How can a small protein grip a surface that is part exposed backbone, part grease and part charge? This site on a UspA domain-containing protein from Endogonaceae poses that problem: a strand edge offers hydrogen bonds, nonpolar side chains lie beside it, and lysines and aspartates line the rim.

The target sequence is MTDTSYRVIVASDNSPVSRKAVHYAVDLCKKLAVPHELEVVFVVALNPLVNPVPFLGDLDRSANVGIENDAKKDLEELRGFLKQFDGVVNYKIVDIKDYTDVGPILETYAEKRAANLFVIGSRNNDGLKKLILGSTSEYCIHHVKCPVVVVKGDYNETKKTE

The starting 79-residue minibinder is MKFSIRSFKVPGVKDKEATLSSYKDPEPDLEDGIVKIKETKDGILIIIRRGRTNIQIFLPLDRFPSEEEALALLEAALQ

All structures and effects on binding described here come from computer prediction, with none measured at the bench.

The binder's third strand pairs with the target's strand at V148, V150 and K152, while its second helix lies against the target's helix around Y24 and L28. Each mutant is made from the incumbent, the best design so far, and compared with it. Mutations are always in the binder.

What happens with P65A and A77G, where the loop proline rests on the target's P147 and the helical alanine grazes its Y24? The pair is predicted to be very harmful, with no reliable placement of the binder. Losing proline may loosen the loop and glycine may destabilize the helix, but their effects cannot be separated.

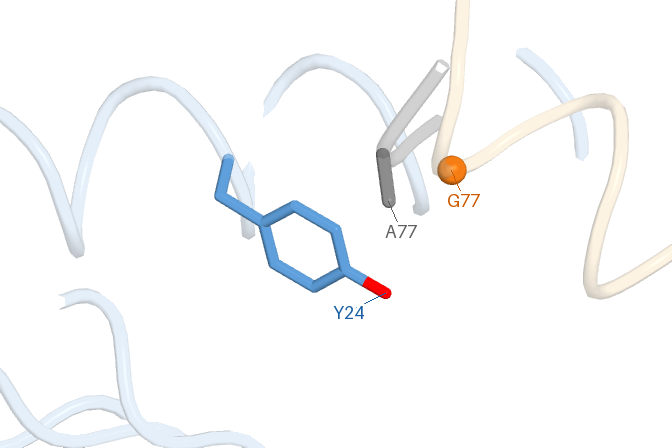
A77G near the target's Y24, with the old side chain gray, the new one orange and target residues blue. In every panel, a dashed line is a polar contact in that particular model; the text counts only contacts that most of the models share.

How do I55W and R63K fare, given that I55 brushes the target's Y24, V149 and V150, and R63 leans on its K145 and hydrogen-bonds to that residue's backbone? The modelled interface deteriorates sharply, and no dependable complex emerges. Tryptophan may crowd the paired strands, or lysine may be a poor substitute for arginine's broad, hydrogen-bonding tip.

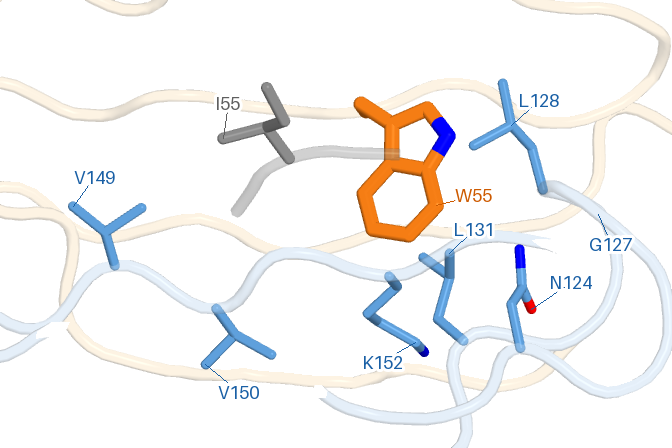
I55W among the target's L128, L131, V149, V150 and K152.

A76 nestles among the target's Y24, D27, L28 and K31, with A77 just reaching Y24, so what follows from A76I and A77K? They are predicted to weaken binding. The binder docks differently, with I76 against the target's distant L59 and K77 making no lasting contact. Longer side chains here may prevent the helices from meeting as before.

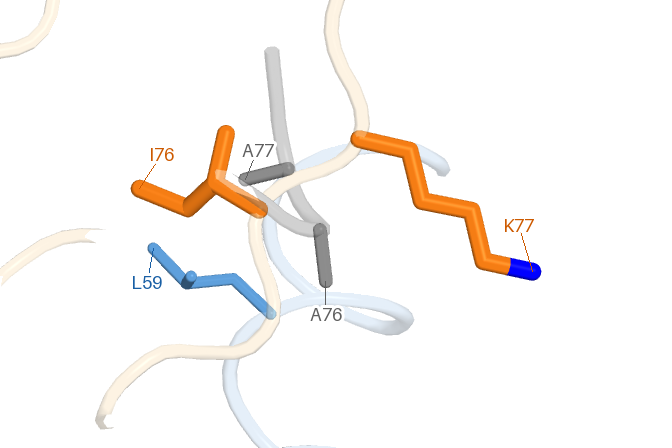
A76I and A77K, with the target's L59.

What about P60W with R63Q, which replaces the proline against the target's C146 and P147 and the arginine bonded to its K145 backbone? The combination is predicted to be severely harmful, leaving the binding mode uncertain. A large indole may not fit where the compact proline sits, and glutamine lacks arginine's reach and charge.

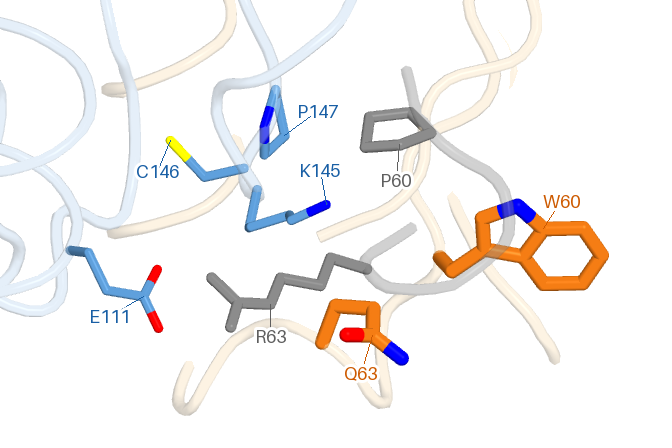
P60W and R63Q near the target's E111, K145, C146 and P147.

R52 skims the target's K152, G153, D154 and N156, and E69 lies against its Y6. What do R52V and E69D do? They are predicted to weaken binding greatly, and the binder finds no convincing position. Valine removes a positive charge near the target's D154, while aspartate may be too short to cover its Y6.

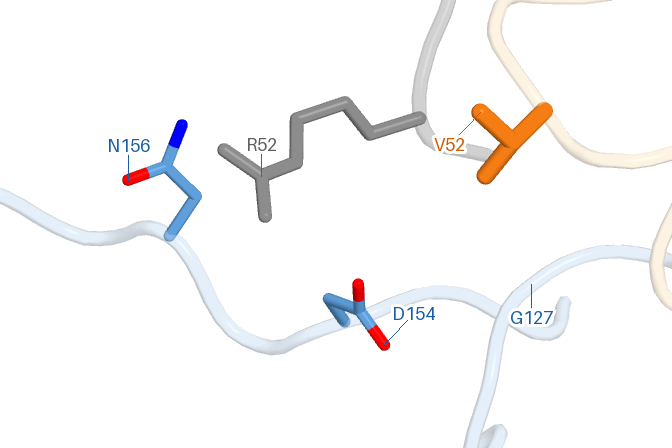
R52V beside the target's G127, D154 and N156.

Where do T53E and P60I lead, when T53 lightly touches the target's K20, V151 and K152, and P60 sits on its C146 and P147? The modelled interface deteriorates badly, with no trustworthy arrangement. Glutamate might seem suited to the nearby lysines, but the target's D154 is close too. Alternatively, the binder may need proline's shape at the strand's end.

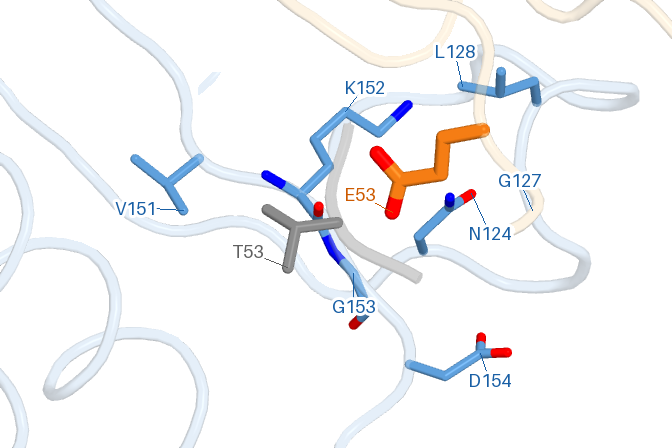
T53E near the target's V151, K152, G153 and D154.

How does the design respond to R52K and Q56E, where R52 skirts the target's K152 to N156 stretch, and Q56 pairs with its V150 backbone and rests on its K152? The pair is predicted to be harmless, about level with the incumbent, which stays. K52 grazes the target's N124 and D154, and E56 keeps the backbone bond but leaves K152. The binder's E69 gains a hydrogen bond to the target's Y6, while Q79 loses one to its K31. These small exchanges may cancel.

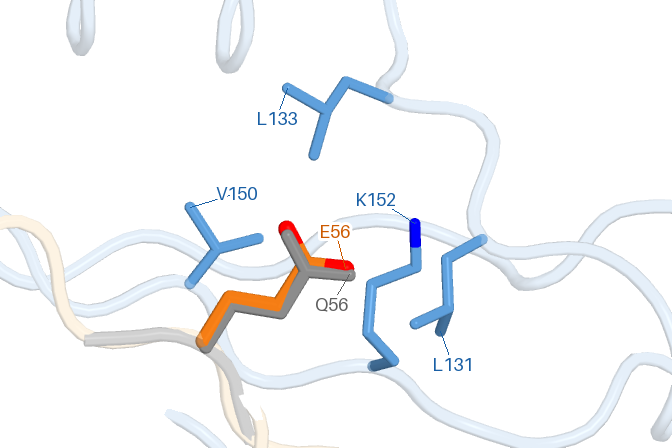
Q56E with the target's L131, L133, V150 and K152.

With L59 lying on the target's P147 and E75 against its K31, what comes of L59I and E75D? The modelled interface is about as good as before, so neither is adopted. I59 only brushes P147, and D75 still meets K31. Each mutation preserves its side chain's chemical character, which probably explains the tolerance.

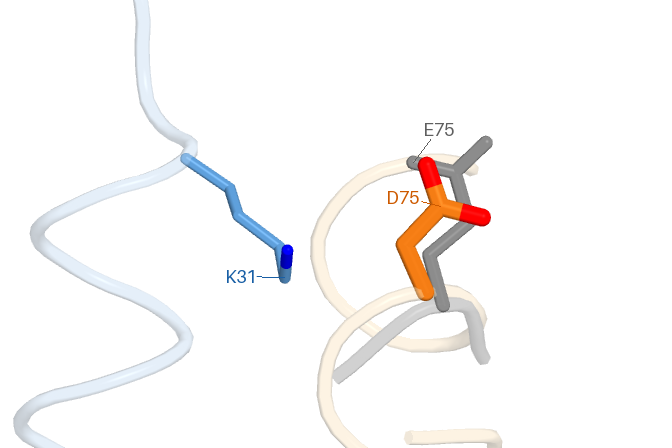
E75D beside the target's K31.

What is the effect of T53R and N54S, given T53's light contact with the target's K20, V151 and K152, and N54's backbone bond to that K152? They are predicted to be highly harmful, and the complex cannot be placed with confidence. Arginine may be repelled by the lysines. Yet mutants with either charge at 53 fare badly, so length could matter more, or the accompanying mutations could be responsible.

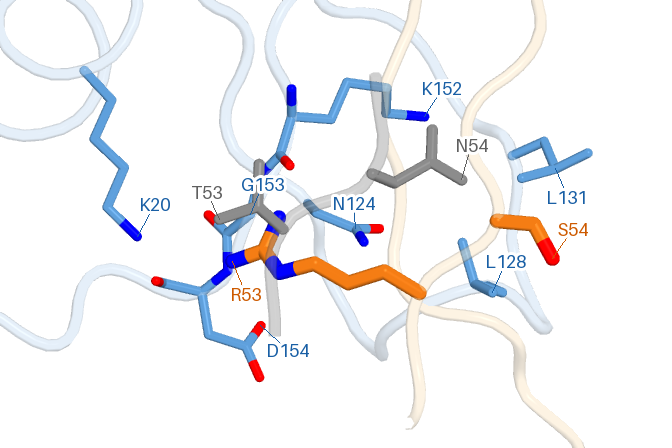
T53R and N54S near the target's K20, K152, G153 and D154.

I57 presses against the target's V149, and E69 against its Y6. How do I57V and E69L turn out? Binding is predicted to weaken, with no well-defined docking. Valine trims a carbon from a central nonpolar contact, and leucine cannot hydrogen-bond to a tyrosine hydroxyl, so either could contribute.

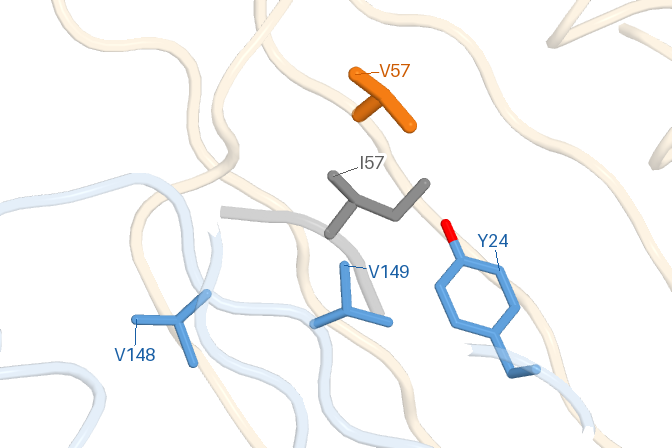
I57V with the target's Y24, V148 and V149.

What of L73M and A76F? L73 lies on the target's L28 and L117 and makes a backbone hydrogen bond to its Y24, while A76 sits among its Y24, D27, L28 and K31. The modelled interface deteriorates steeply, yielding no credible complex. Flexible methionine may fill leucine's place poorly, and a rigid phenyl ring may force the helices apart.

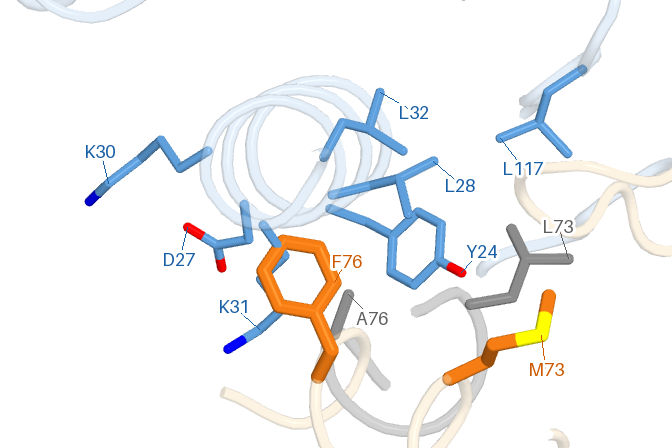
L73M and A76F facing the target's Y24, D27, L28, K31 and L117.

What happens when E69N and E75Q turn the acids touching the target's Y6 and K31 into amides? This mutant is predicted to weaken binding drastically, and its position is unresolved. Losing attraction to K31 may matter. All the mutants that replace E69 fare poorly too, although none changes it alone.

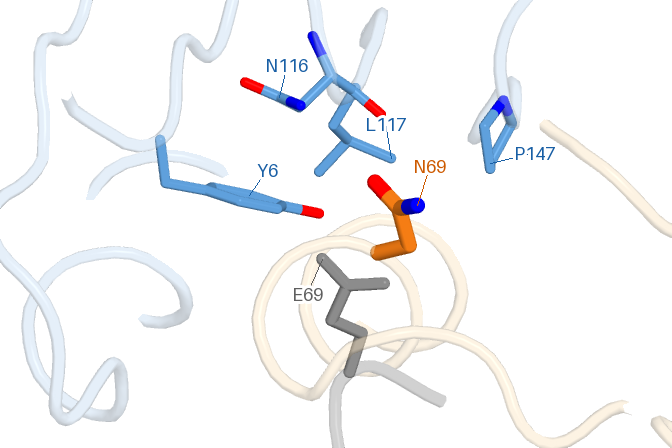
E69N near the target's Y6, N116, L117 and P147.

A72 grazes the target's L28, K31 and L32, a helical turn from where A76 meets its Y24, D27, L28 and K31. How do A72L and A76W perform? They are predicted to be harmful. L72 only skims the target's K31 and L32, but W76 lies against its Y24, D27, L28 and V149 and hydrogen-bonds to D27, and T53 gains a bond to its K152 backbone. Meanwhile, the binder's L73 loses its bond to Y24 and its contact with L28, and E75 leaves K31. The added bulk seems to make new contacts by displacing existing ones.

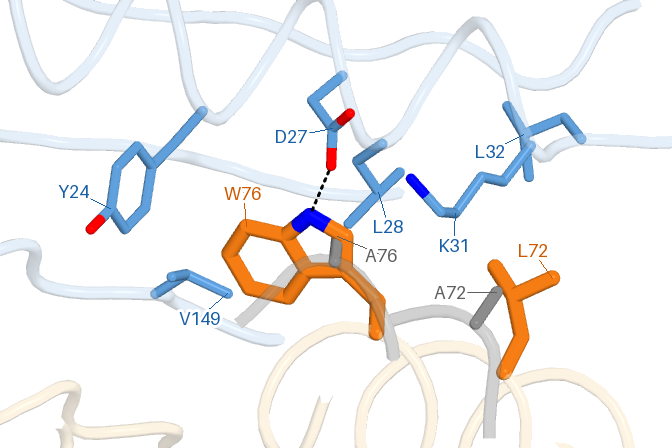
A72L and A76W with the target's Y24, D27, L28, K31, L32 and V149.

What do N54E and Q56K bring, where N54 pairs with the target's K152 backbone, and Q56 pairs with its V150 while leaning on K152? The modelled interface improves, and this mutant becomes the incumbent. Both backbone bonds survive, and E54 now lies along K152 and forms a salt bridge with it. K56 also touches K152, despite the like charge, and the binder's E69 gains a hydrogen bond to the target's Y6. The salt bridge is a plausible cause, though neither mutation is tested alone.

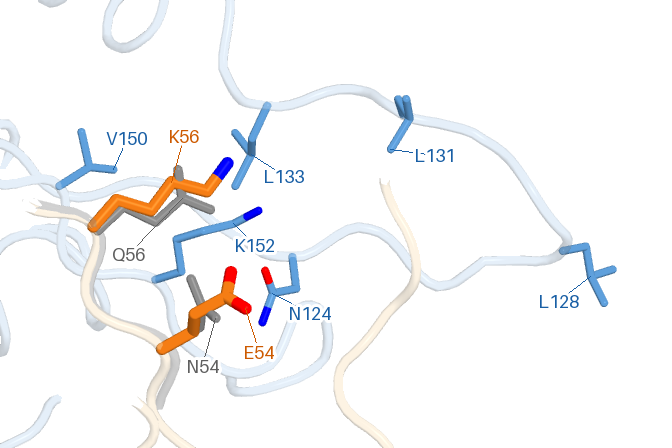
N54E and Q56K near the target's L131, L133, V150 and K152.

What results from L30I and I46V, in a binder loop and its second strand, where neither residue keeps contact with the target? The pair is predicted to weaken binding. The new residues stay clear of the target too, but the binder shifts and E69 loses its bond to the target's Y6. Direct contacts do not explain this; altered packing within the binder might.

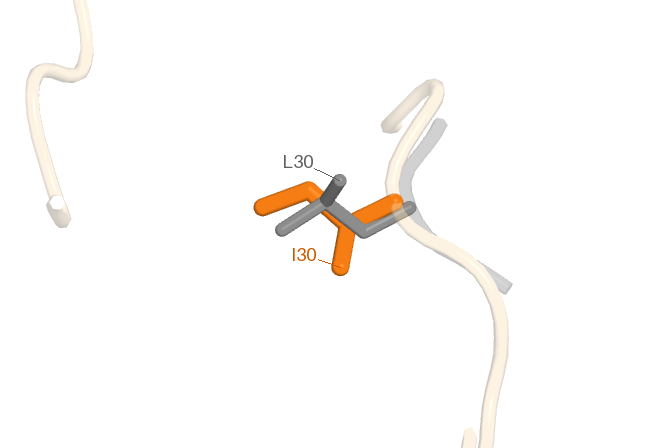
L30I, with no target residue close enough to be drawn.

How do I55T and A76T fare, given that I55 brushes the target's Y24, V149 and V150, and A76 sits among its Y24, D27, L28 and K31? They are predicted to strengthen binding, and both are carried forward. T55 keeps the same light contacts, T76 rests on Y24, D27 and L28, and the binder's L73 now also lies against Y24. In exchange, E75 leaves the target's K31, R63 loses its bond to the K145 backbone, and E54 stops lying along K152 but retains the salt bridge. Small, partly polar threonines may let the helix settle better, though the contacts alone do not establish why.

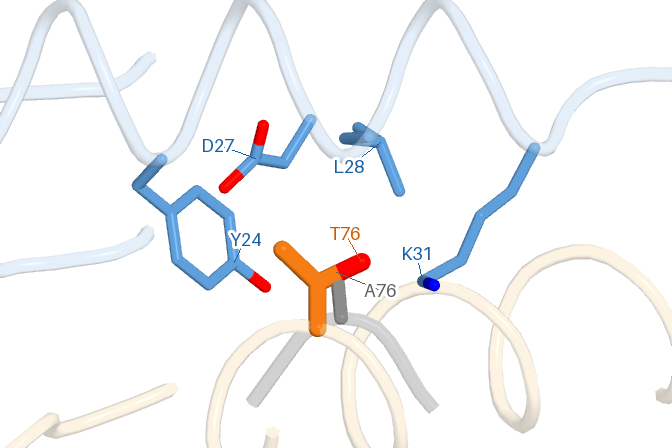
A76T with the target's Y24, D27, L28 and K31.

This design, carrying N54E, I55T, Q56K and A76T, is the best overall, with a confidently modelled interface predicted to be far better than the starting one.

Its sequence is MKFSIRSFKVPGVKDKEATLSSYKDPEPDLEDGIVKIKETKDGILIIIRRGRTETKIFLPLDRFPSEEEALALLETALQ

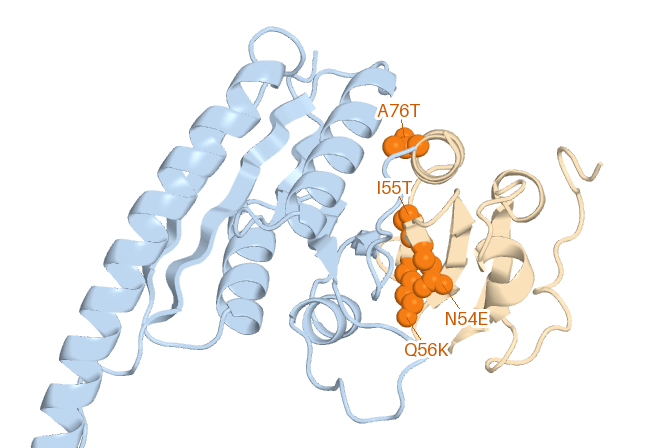
The whole final complex, with the target pale blue, the binder pale orange and side chains that differ from the start as orange spheres.

What, then, does this target want? The predictions favor a binder strand whose positions 54, 56 and 58 pair with the target's K152, V150 and V148 backbone. Nonpolar side chains accompany it: I57 on the target's V149, F58 on its I141, and L59, P60 and P65 around its P147. At the rim, the favored design places an acid at 54 against the target's K152, a base at 52 against its D154, and arginine at 63 beside its K145.

From the binder's helix, the predictions favor glutamate at 69 for the target's Y6, leucine at 73 for its Y24, L28 and L117, and a small residue such as threonine at 76, with Q79 beyond bonding to its D27 and K31. They disfavor mutants with bulk at 55 or 76, long charged residues at 53, or replacements for P60, R63 or E69, and they caution against assuming that distant positions are free to change. Because every mutation comes with a partner, each preference for a single position remains an inference.